# Questions about a helix on a nucleotidyl transferase domain

Which surface of the target does the binder cover? Mostly a long groove rich in acidic side chains and aromatic rings, lined by helices, strand ends and loops. The first helix of the three-helix minibinder lies along it, and the third helix touches one edge. The target is a polymerase nucleotidyl transferase domain-containing protein from an unclassified Bacteroidota.

Target sequence: MERINKIVILKEIKEQMKKILGENIQDVILFGSYVNGNAHKYSDYDILVVLKNDYDWKLEKEISEICYSIDLKYDIFTDTHLISQNQIKNSIKGKDPLFINALKNGYYV

Starting binder sequence: SDDLRAYLREIGMNISNKAERMVKRLRKEGKTDLTEEDLEELLEKLREIYEDFMENSADEPNAPRKLSDELMSYMENFIQ

Modelled complex:
Amino acid sequence: MERINKIVILKEIKEQMKKILGENIQDVILFGSYVNGNAHKYSDYDILVVLKNDYDWKLEKEISEICYSIDLKYDIFTDTHLISQNQIKNSIKGKDPLFINALKNGYYV
Amino acid sequence: SDDLRAYLREIGMNISNKAERMVKRLRKEGKTDLTEEDLEELLEKLREIYEDFMENSADEPNAPRKLSDELMSYMENFIQ
């Protein structure tokens, strides 16, 4: 049951994000406490969305609204992070061990 | 560095947004006694923690993790 809900939730997240992002979306990755077994009291799903292009605060807000609707639909709490290819290669965010580990060891949708 | 400060700002904004969404959802579902005034206090305290961190600790090598841990810990204890 949980495996089925996980796959459905992740696919729906990716599909809804594609409506906004189109070809800009590269990957949707589940990581963090769900994958590593480190329970975080207020996060069922840590999600990293990898984008080909840089993003701004307006896109972050749109993505947050999608995630909130998914949270309500499935009675969960998601914690969604965005990272661009440029940030992976050239930014301090891309050097954060949190995202390095997500990219290396996370579950790719 | 501007890159580090931009990332720290993003962390602060993301955690404040998370706190707001979590409290509003819990209130809507009747799962908390927290009020709108409590949410305003939480958001103000998160902002204060962020601003103090940016003034005193932003140049430390583990700044992103330290800021995230401090803000998340405060939020979790507050909502508890």

What holds the starting design there? At one end of helix 1, the binder's Asp3, Leu4 and Tyr7 meet the target's Ser91, Ile92, Lys93, Asp96 and Phe99. Midway, Glu10 pairs with Lys93 and Lys18 with Asp79. At the far end, Arg25 reaches Asp75 among Tyr68, Leu72 and Phe77. From helix 3, Glu76 reaches His40 and Tyr42.

How is binding judged? Entirely by computer: the structures are models, and each verdict is a model's rating of the interface, with nothing measured. Each variant is compared with the incumbent, the best design so far.

## 1. Positions 10, 25, 29 and 65

Pick the right word for the E10T/R25Y/E29I/R65Q variant's predicted binding: stronger or weaker?

Weaker, by a large margin, so the starting design remains the incumbent. Glu10 had a salt bridge with the target's Lys93 and a hydrogen bond to Tyr55; Thr10 holds nothing lasting. Arg25 had a salt bridge with Asp75, while Tyr25 keeps only a hydrogen bond there and contact with Leu72. Ile29 just grazes Asp75, and residue 65 is idle either way. Losing charges that pair with Lys93 and Asp75 probably hurts, though four swaps share the result.

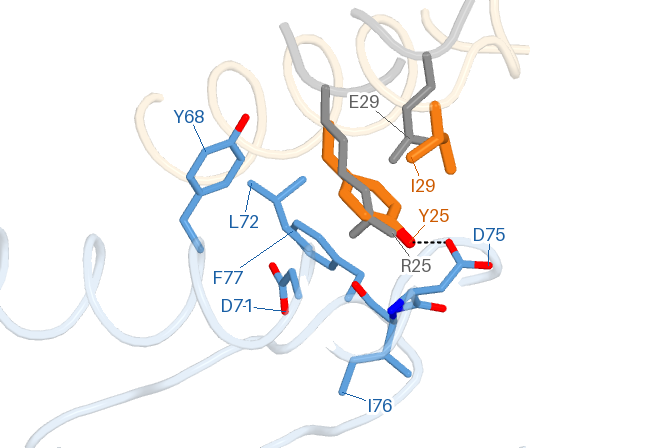
Close-up of R25Y and E29I near the target's Tyr68, Leu72, Asp75 and Phe77, with the old side chain gray, the new one orange and the target blue. In every panel, a dashed line is a polar contact in that particular model; the text follows the consensus of the predictions, so the two can differ.

## 2. Positions 13 and 14

I'd be very thankful if you could tell me whether the M13I/N14Q variant is predicted to lose or gain affinity relative to the incumbent.

It gains affinity in the prediction, and both swaps are carried forward. Met13 had no lasting contact; Ile13 rests against the target's Glu60. Asn14 only brushed Glu60, whereas Gln14 hydrogen-bonds to Asp79. Glutamine's extra length may help it reach that partner. Nearby, Glu10 also gains a hydrogen bond to Gln87. The pair arrives together, so neither swap can claim the gain.

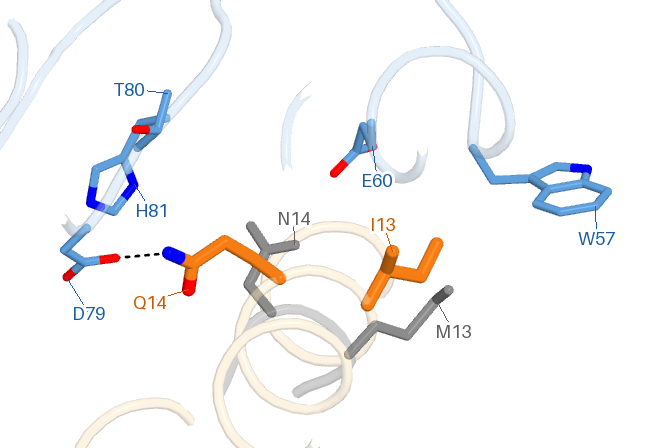
Close-up of M13I and N14Q near the target's Trp57, Glu60, Asp79, Thr80 and His81.

## 3. Position 18

Is predicted binding to the target worse or better with K18R?

Neither; it is about unchanged, and Lys18 stays. Midway along helix 1, lysine forms a salt bridge with the target's Asp79 and lies against it. Arginine does the same. Both side chains are positively charged, which probably explains the level result.

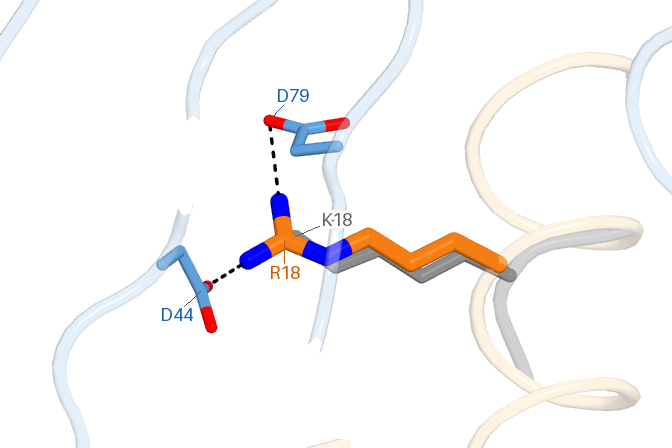
Close-up of K18R near the target's Asp44 and Asp79.

## 4. Position 7

Does Y7W undermine what the incumbent is already predicted to do well against the target?

No, it builds on it: predicted binding improves, and Trp7 is carried forward. Tyr7 sat among the target's Ile92, Lys93, Asp96 and Phe99, with a hydrogen bond to Asp96. Trp7 keeps all four neighbors but gives up that bond. Its larger aromatic surface may more than compensate. This swap stands alone, so the gain belongs to it, at least in this setting.

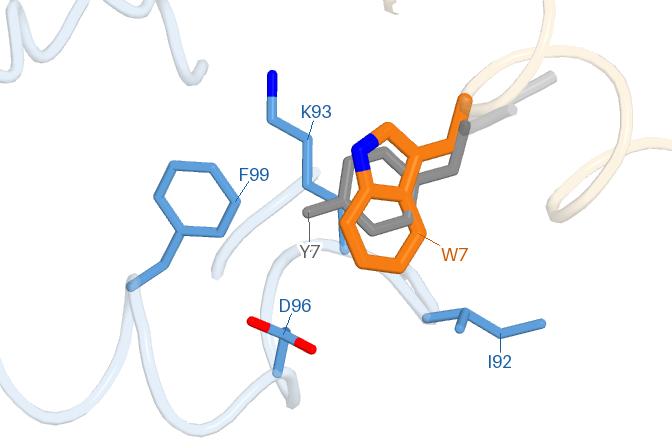
Close-up of Y7W near the target's Ile92, Lys93, Asp96 and Phe99.

## 5. Positions 7, 13, 14 and 28

If W7Y/I13M/Q14R/K28P were adopted, would it be worth keeping for binding purposes?

No, predicted binding declines with it, and the incumbent stays. Tyr7 regains the hydrogen bond to the target's Asp96 but loses contact with Ile92. Met13 touches Trp57 and Glu60 more lightly than Ile13 did. Arg14 trades hydrogen bonds to His81 and the backbone of Thr80 for a salt bridge with Asp79. Lys28 lay against Leu72; Pro28 touches nothing lasting. Proline generally suits helices poorly, which may contribute, but the four effects cannot be separated.

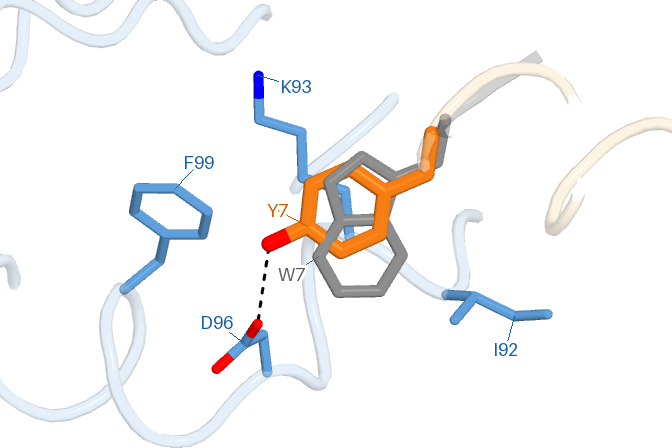
Close-up of W7Y near the target's Ile92, Lys93, Asp96 and Phe99.

## 6. Position 25

Could you give me your best estimate of whether R25Q strengthens, weakens or preserves binding to the target?

It weakens binding, by this computed estimate, so Arg25 stays. Toward the end of helix 1, arginine forms a salt bridge with the target's Asp75 and a hydrogen bond to the backbone of Ile76. Gln25 bonds to the backbones of Asp71 and Ile76 and touches Phe77, but has no salt bridge. The missing positive charge is the likely reason, and with only one swap the loss is clearly its own.

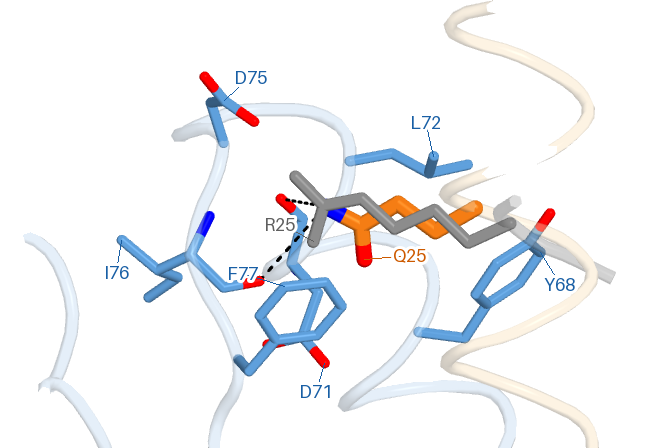
Close-up of R25Q near the target's Tyr68, Asp71, Leu72, Asp75, Ile76 and Phe77.

## 7. Positions 14, 21, 22 and 25

Pick the right word for the Q14I/R21Y/M22F/R25K variant's predicted binding: stronger or weaker?

Weaker, and by a wide margin; the incumbent holds. The binder also settles differently on the target. Ile14 exchanges its hydrogen bonds for contact with Tyr68. Arg21 had a salt bridge with Asp71 and bonds to Thr78; Tyr21 turns to Asp75 instead. Phe22 still meets Phe77 and adds Tyr42, and Lys25 keeps the salt bridge with Asp75. Losing the positive charge opposite Asp71 may matter, but the shifted pose blurs any single cause.

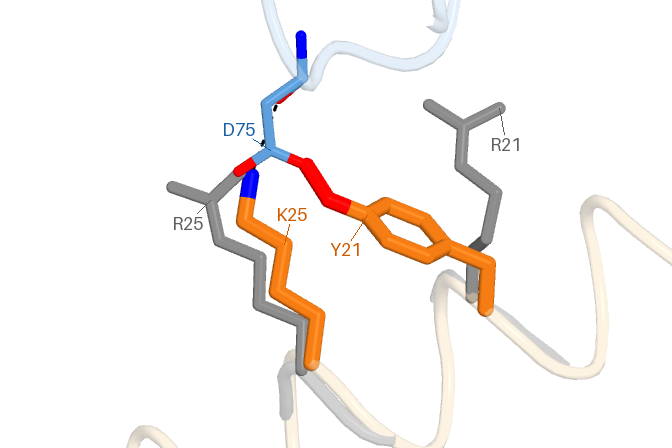
Close-up of R21Y and R25K near the target's Asp75, with the old binder laid onto the new pose.

## 8. Positions 24 and 29

I'd be very thankful if you could tell me whether the K24Y/E29K variant is predicted to lose or gain affinity relative to the incumbent.

It loses affinity in the prediction, and neither swap is kept. Lys24 only brushed the target's Tyr68, while Tyr24 lies firmly against it. Glu29 sat near Asp75, two negative charges together; Lys29 instead touches Asp75 and Leu72 and hydrogen-bonds to the backbone of Leu72. Ile13 loses its contact with Glu60, but on balance the contacts look richer. They do not explain the decline.

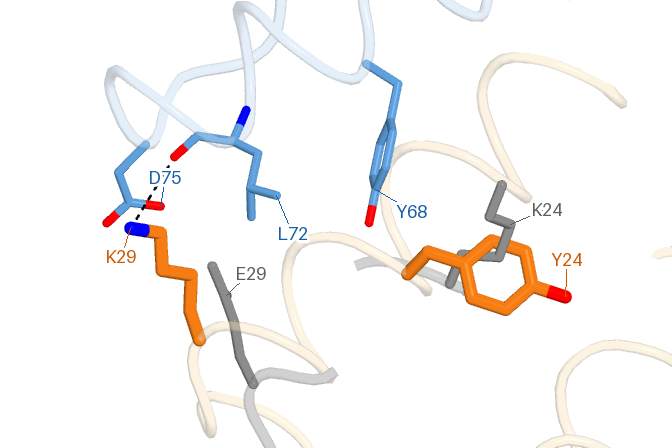
Close-up of K24Y and E29K near the target's Tyr68, Leu72 and Asp75.

## 9. Positions 18, 25, 31 and 76

Is predicted binding to the target worse or better with K18R/R25K/K31E/E76F?

Better, and all four swaps are carried forward. Arg18 keeps the salt bridge with the target's Asp79 and adds a hydrogen bond to the backbone of Tyr42. Lys25 holds Asp75 as arginine did, now also touching Phe77. Residue 31, in the loop after helix 1, makes no lasting contact before or after. On helix 3, Glu76 had likewise lost its footing, while Phe76 rests against Tyr42. A nonpolar ring probably suits that aromatic neighbor, though the gain is shared.

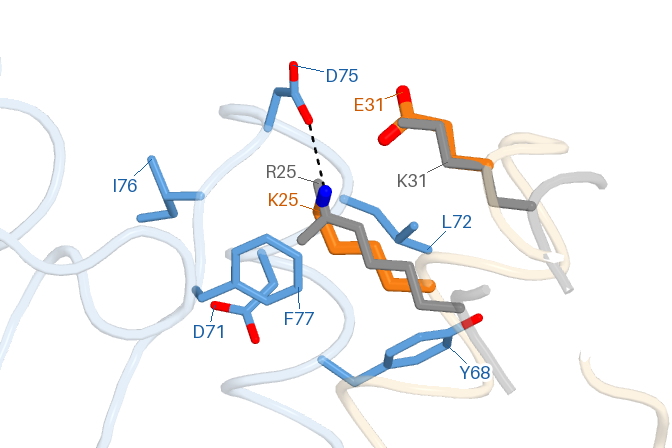
Close-up of R25K and K31E near the target's Tyr68, Asp71, Leu72, Asp75, Ile76 and Phe77.

## 10. Positions 10 and 76

Does E10M/F76D undermine what the incumbent is already predicted to do well against the target?

Yes, it undermines it severely in the prediction, and the incumbent is unchanged. Glu10 held Lys93 by a salt bridge and hydrogen-bonded to Tyr55 and Gln87, despite lying close to the acidic Glu60. Met10 holds none of them. Phe76 leaves Tyr42, and Asp76 ends up near the target's Asp44, where like charges should repel. The whole pose shifts, so blame cannot be divided.

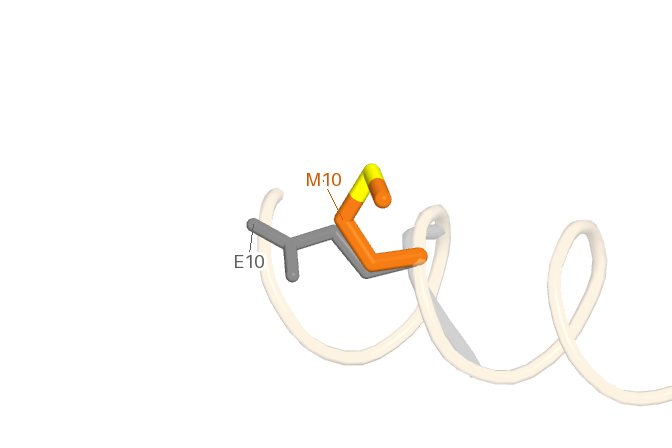
Close-up of E10M, with the old binder laid onto the new pose and no target residue close enough to be drawn.

## 11. Positions 13, 17, 20 and 79

If I13K/N17W/E20W/I79L were adopted, would it be worth keeping for binding purposes?

No, predicted binding declines with it, and the incumbent remains. Lys13 loses the contact with the target's Glu60. Asn17 lay against Ser64; Trp17 merely skims Tyr68 and Leu72. Glu20 had a salt bridge with Lys61, which the uncharged Trp20 cannot form. Leu79, on helix 3, still meets Tyr42 and adds a hydrogen bond from its own backbone. The lost charge pair may contribute, but the binder also shifts on the target.

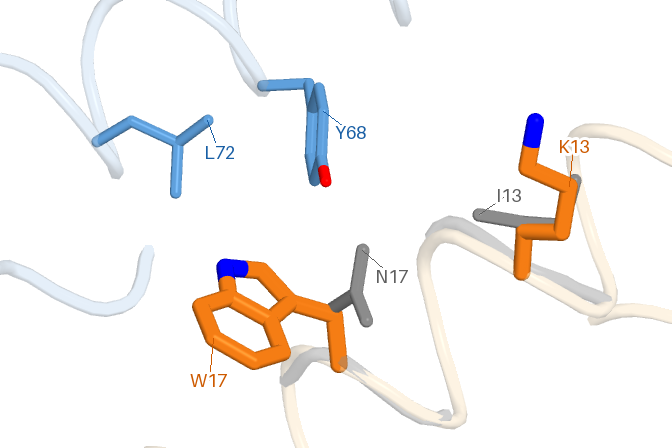
Close-up of I13K and N17W near the target's Tyr68 and Leu72, with the old binder laid onto the new pose.

## 12. Positions 4, 14, 25 and 29

Could you give me your best estimate of whether L4H/Q14N/K25L/E29K strengthens, weakens or preserves binding to the target?

It weakens binding greatly, by this computed estimate; nothing is adopted. His4 brushes Ile92 just as Leu4 did. Asn14 keeps the bond to the backbone of Thr80 but loses the one to Asp79. Leu25 touches Tyr68, Asp71, Leu72 and Phe77, yet cannot replace lysine's salt bridge with Asp75. Lys29 takes up that pairing without rescuing the variant. A missing charge at 25 is a plausible factor, not an isolated one.

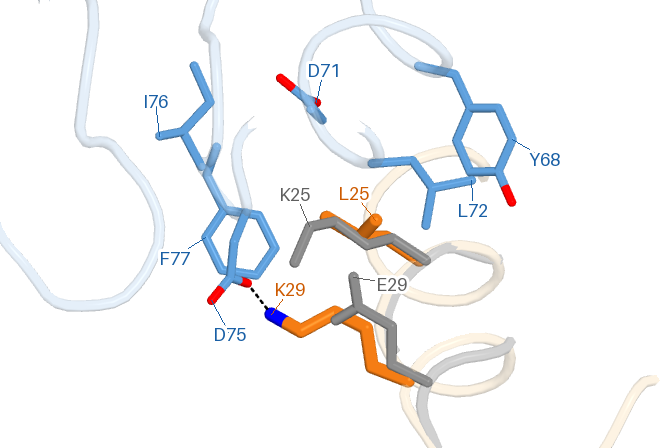
Close-up of K25L and E29K near the target's Tyr68, Asp71, Leu72, Asp75, Ile76 and Phe77.

## 13. Positions 3 and 9

Pick the right word for the D3L/R9M variant's predicted binding: stronger or weaker?

Neither; it is about equal, so the incumbent stays. Near the start of helix 1, Asp3 lies against the target's Ser91 and Ile92 and hydrogen-bonds to the backbone of Ile92. Leu3 only skims that area. Arg9 grazed Trp57, and Met9 does not. Leu4 picks up contact with Ile92, which may offset part of the loss.

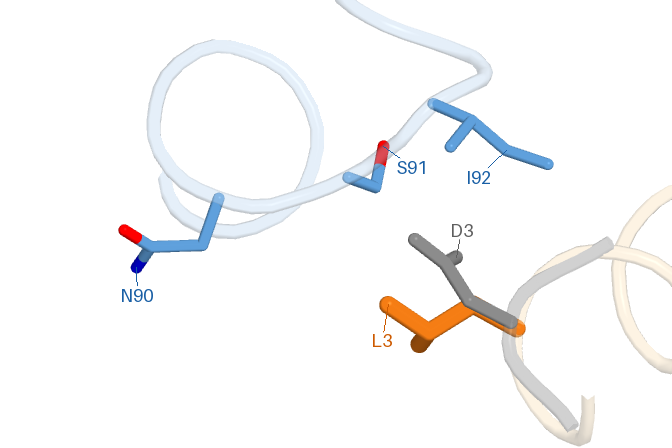
Close-up of D3L near the target's Asn90, Ser91 and Ile92.

## 14. Positions 9, 21, 24 and 25

I'd be very thankful if you could tell me whether the R9K/R21Y/K24A/K25W variant is predicted to lose or gain affinity relative to the incumbent.

It loses a great deal of affinity in the prediction, and the incumbent stands. The model cannot place this variant reliably, so its new contacts are unreadable. In the incumbent, Arg21 pairs with the target's Asp71, Lys24 with Glu65 and Lys25 with Asp75, while Arg9 only grazes Trp57. Removing three positive charges that face acidic partners is a likely reason, though their shares are unknown.

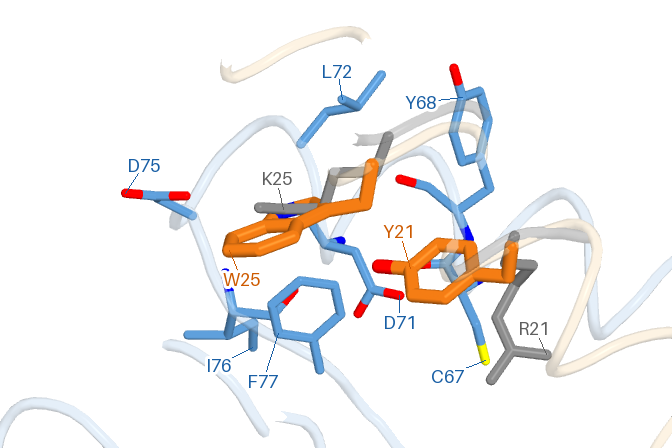
Close-up of R21Y and K25W near the target's Cys67, Tyr68, Asp71, Leu72, Asp75, Ile76 and Phe77, with the variant laid onto the earlier design's pose.

## 15. Positions 7 and 76

Is predicted binding to the target worse or better with W7Y/F76L?

Neither; it is about unchanged, and Trp7 and Phe76 stay. Tyr7 keeps all of tryptophan's neighbors, Ile92, Lys93, Asp96 and Phe99, and regains the hydrogen bond to Asp96. Leu76 still rests against the target's Tyr42. Both replacements preserve the main contacts, which may be why the pair breaks even, although opposing effects could also cancel.

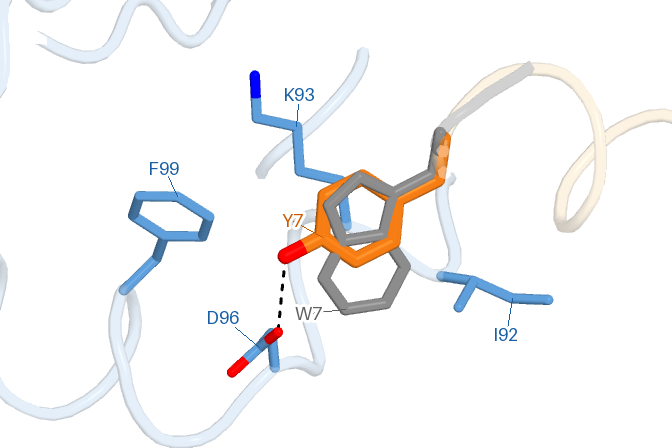
Close-up of W7Y near the target's Ile92, Lys93, Asp96 and Phe99.

## 16. Position 18

Does R18K undermine what the incumbent is already predicted to do well against the target?

Yes, it undermines it: predicted binding is weaker, and Arg18 stays. Lysine keeps the salt bridge with the target's Asp79 but loses the hydrogen bond to the backbone of Tyr42. Leu26 and Ile79 also lose their contacts with Tyr42. Arginine can form more hydrogen bonds than lysine, a likely advantage here. When the two were level earlier, arginine had no bond to Tyr42.

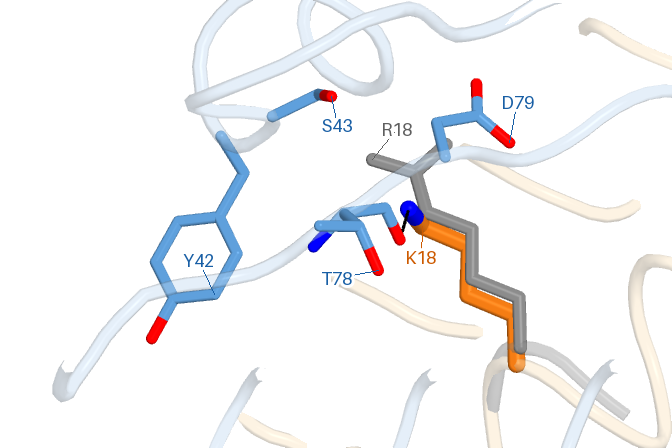
Close-up of R18K near the target's Tyr42, Ser43, Thr78 and Asp79.

## 17. Positions 14 and 24

If Q14K/K24W were adopted, would it be worth keeping for binding purposes?

No, predicted binding declines sharply with it, and the incumbent remains. Gln14 gives up hydrogen bonds to Asp79 and the backbone of Thr80; Lys14 lies against the target's Tyr68 instead. Lys24 had a salt bridge with Glu65, while Trp24 finds no lasting partner. Losing that charge pair may hurt, but the pose changes and the two swaps are not separated.

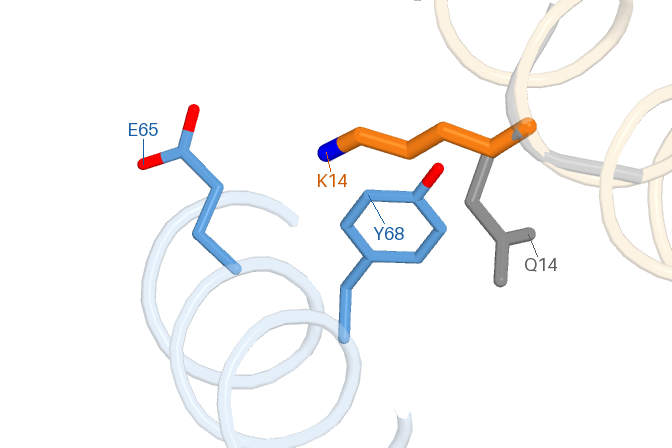
Close-up of Q14K near the target's Glu65 and Tyr68, with the old binder laid onto the new pose.

## 18. Positions 10, 14, 22 and 79

Could you give me your best estimate of whether E10G/Q14K/M22V/I79T strengthens, weakens or preserves binding to the target?

It weakens binding greatly, by this computed estimate, and no swap is kept. Again the model finds no reliable placement, so only the old contacts can be described. Glu10 pairs with the target's Lys93, Gln14 bonds to Asp79, Met22 touches Tyr42 and Phe77, and Ile79 touches Tyr42. Glycine has no side chain to stand in for Glu10, one likely loss among four swaps.

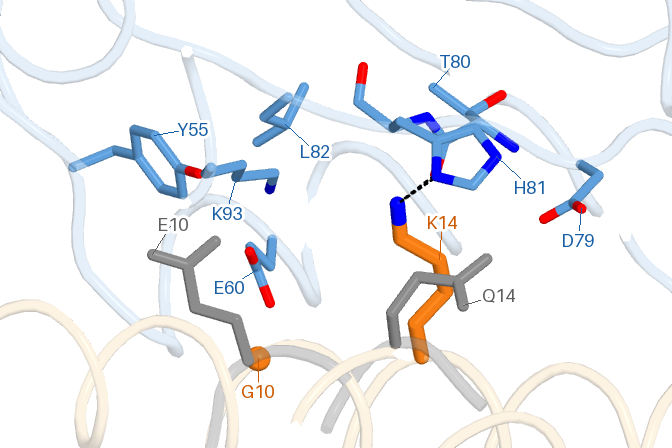
Close-up of E10G and Q14K near the target's Tyr55, Glu60, Asp79, Thr80, His81, Leu82 and Lys93.

## 19. Positions 3, 10, 14 and 25

Pick the right word for the D3E/E10S/Q14M/K25R variant's predicted binding: stronger or weaker?

Weaker, and the incumbent is retained. The binder shifts on the target. Glu3 leaves Ser91 and Ile92 for Trp57 and a salt bridge with Lys58. Ser10 makes no lasting contact, and Met14 swaps its polar partners for Tyr68. Arg25 pairs with Asp44, keeping only a hydrogen bond to the backbone of Asp75. Uncharged Ser10 cannot replace glutamate's pairing with Lys93, a possible reason within a mixed result.

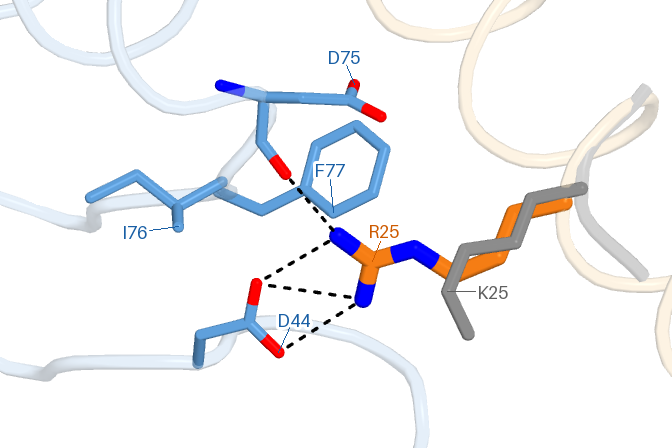
Close-up of K25R near the target's Asp44, Asp75, Ile76 and Phe77, with the old binder laid onto the new pose.

## Which design comes out on top?

The variant from section 9 is the overall best, predicted to bind far better than the starting design. It carries Y7W, M13I, N14Q, K18R, R25K, K31E and E76F.

Final binder sequence: SDDLRAWLREIGIQISNRAERMVKKLRKEGETDLTEEDLEELLEKLREIYEDFMENSADEPNAPRKLSDELMSYMFNFIQ

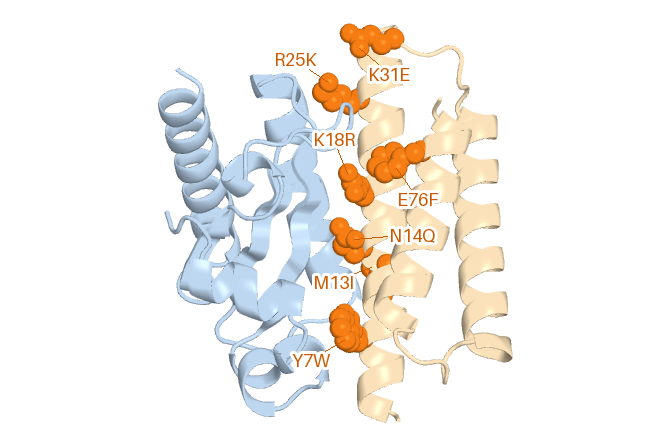
The whole final complex, with the target pale blue, the binder pale orange and the side chains that differ from the start shown as orange spheres.

## What does this target want from a binder?

The predictions favor a helix whose charges answer the target's own. Position 25 has the clearest case: it wants a positive side chain for Asp75. Glutamine alone weakens predicted binding, and the variants with tyrosine, leucine or tryptophan there also fall. Lysine and arginine can both serve, but neither guarantees success. Position 18 also wants a positive charge, for Asp79, with arginine favored once it reaches Tyr42 as well.

Arg21 and Lys24 face Asp71 and Glu65, and every variant that replaces either one loses. Glu10 answers Lys93, and all its replacements appear in losing variants. Gln14 suits the polar spot by Asp79 and Thr80; shorter, greasy or charged substitutes all coincide with losses. None of these four positions is tested alone against the incumbent, so their importance is likely rather than proven.

Position 7 wants a large aromatic ring beside Ile92 and Phe99. Tryptophan wins its solo comparison, but tyrosine later breaks even alongside F76L. Near Tyr42, position 76 appears to favor a nonpolar side chain, and aspartate there is best avoided. Ile13 and Ile79 also seem worth keeping, on shared evidence. Position 3 looks more tolerant, since leucine holds level there alongside R9M.

What should a designer avoid? Above all, giving up a charge pair for greasy contact, and trusting a contact tally alone: E29K gains contacts with Leu72 and Asp75, yet both variants carrying it are predicted to bind less well.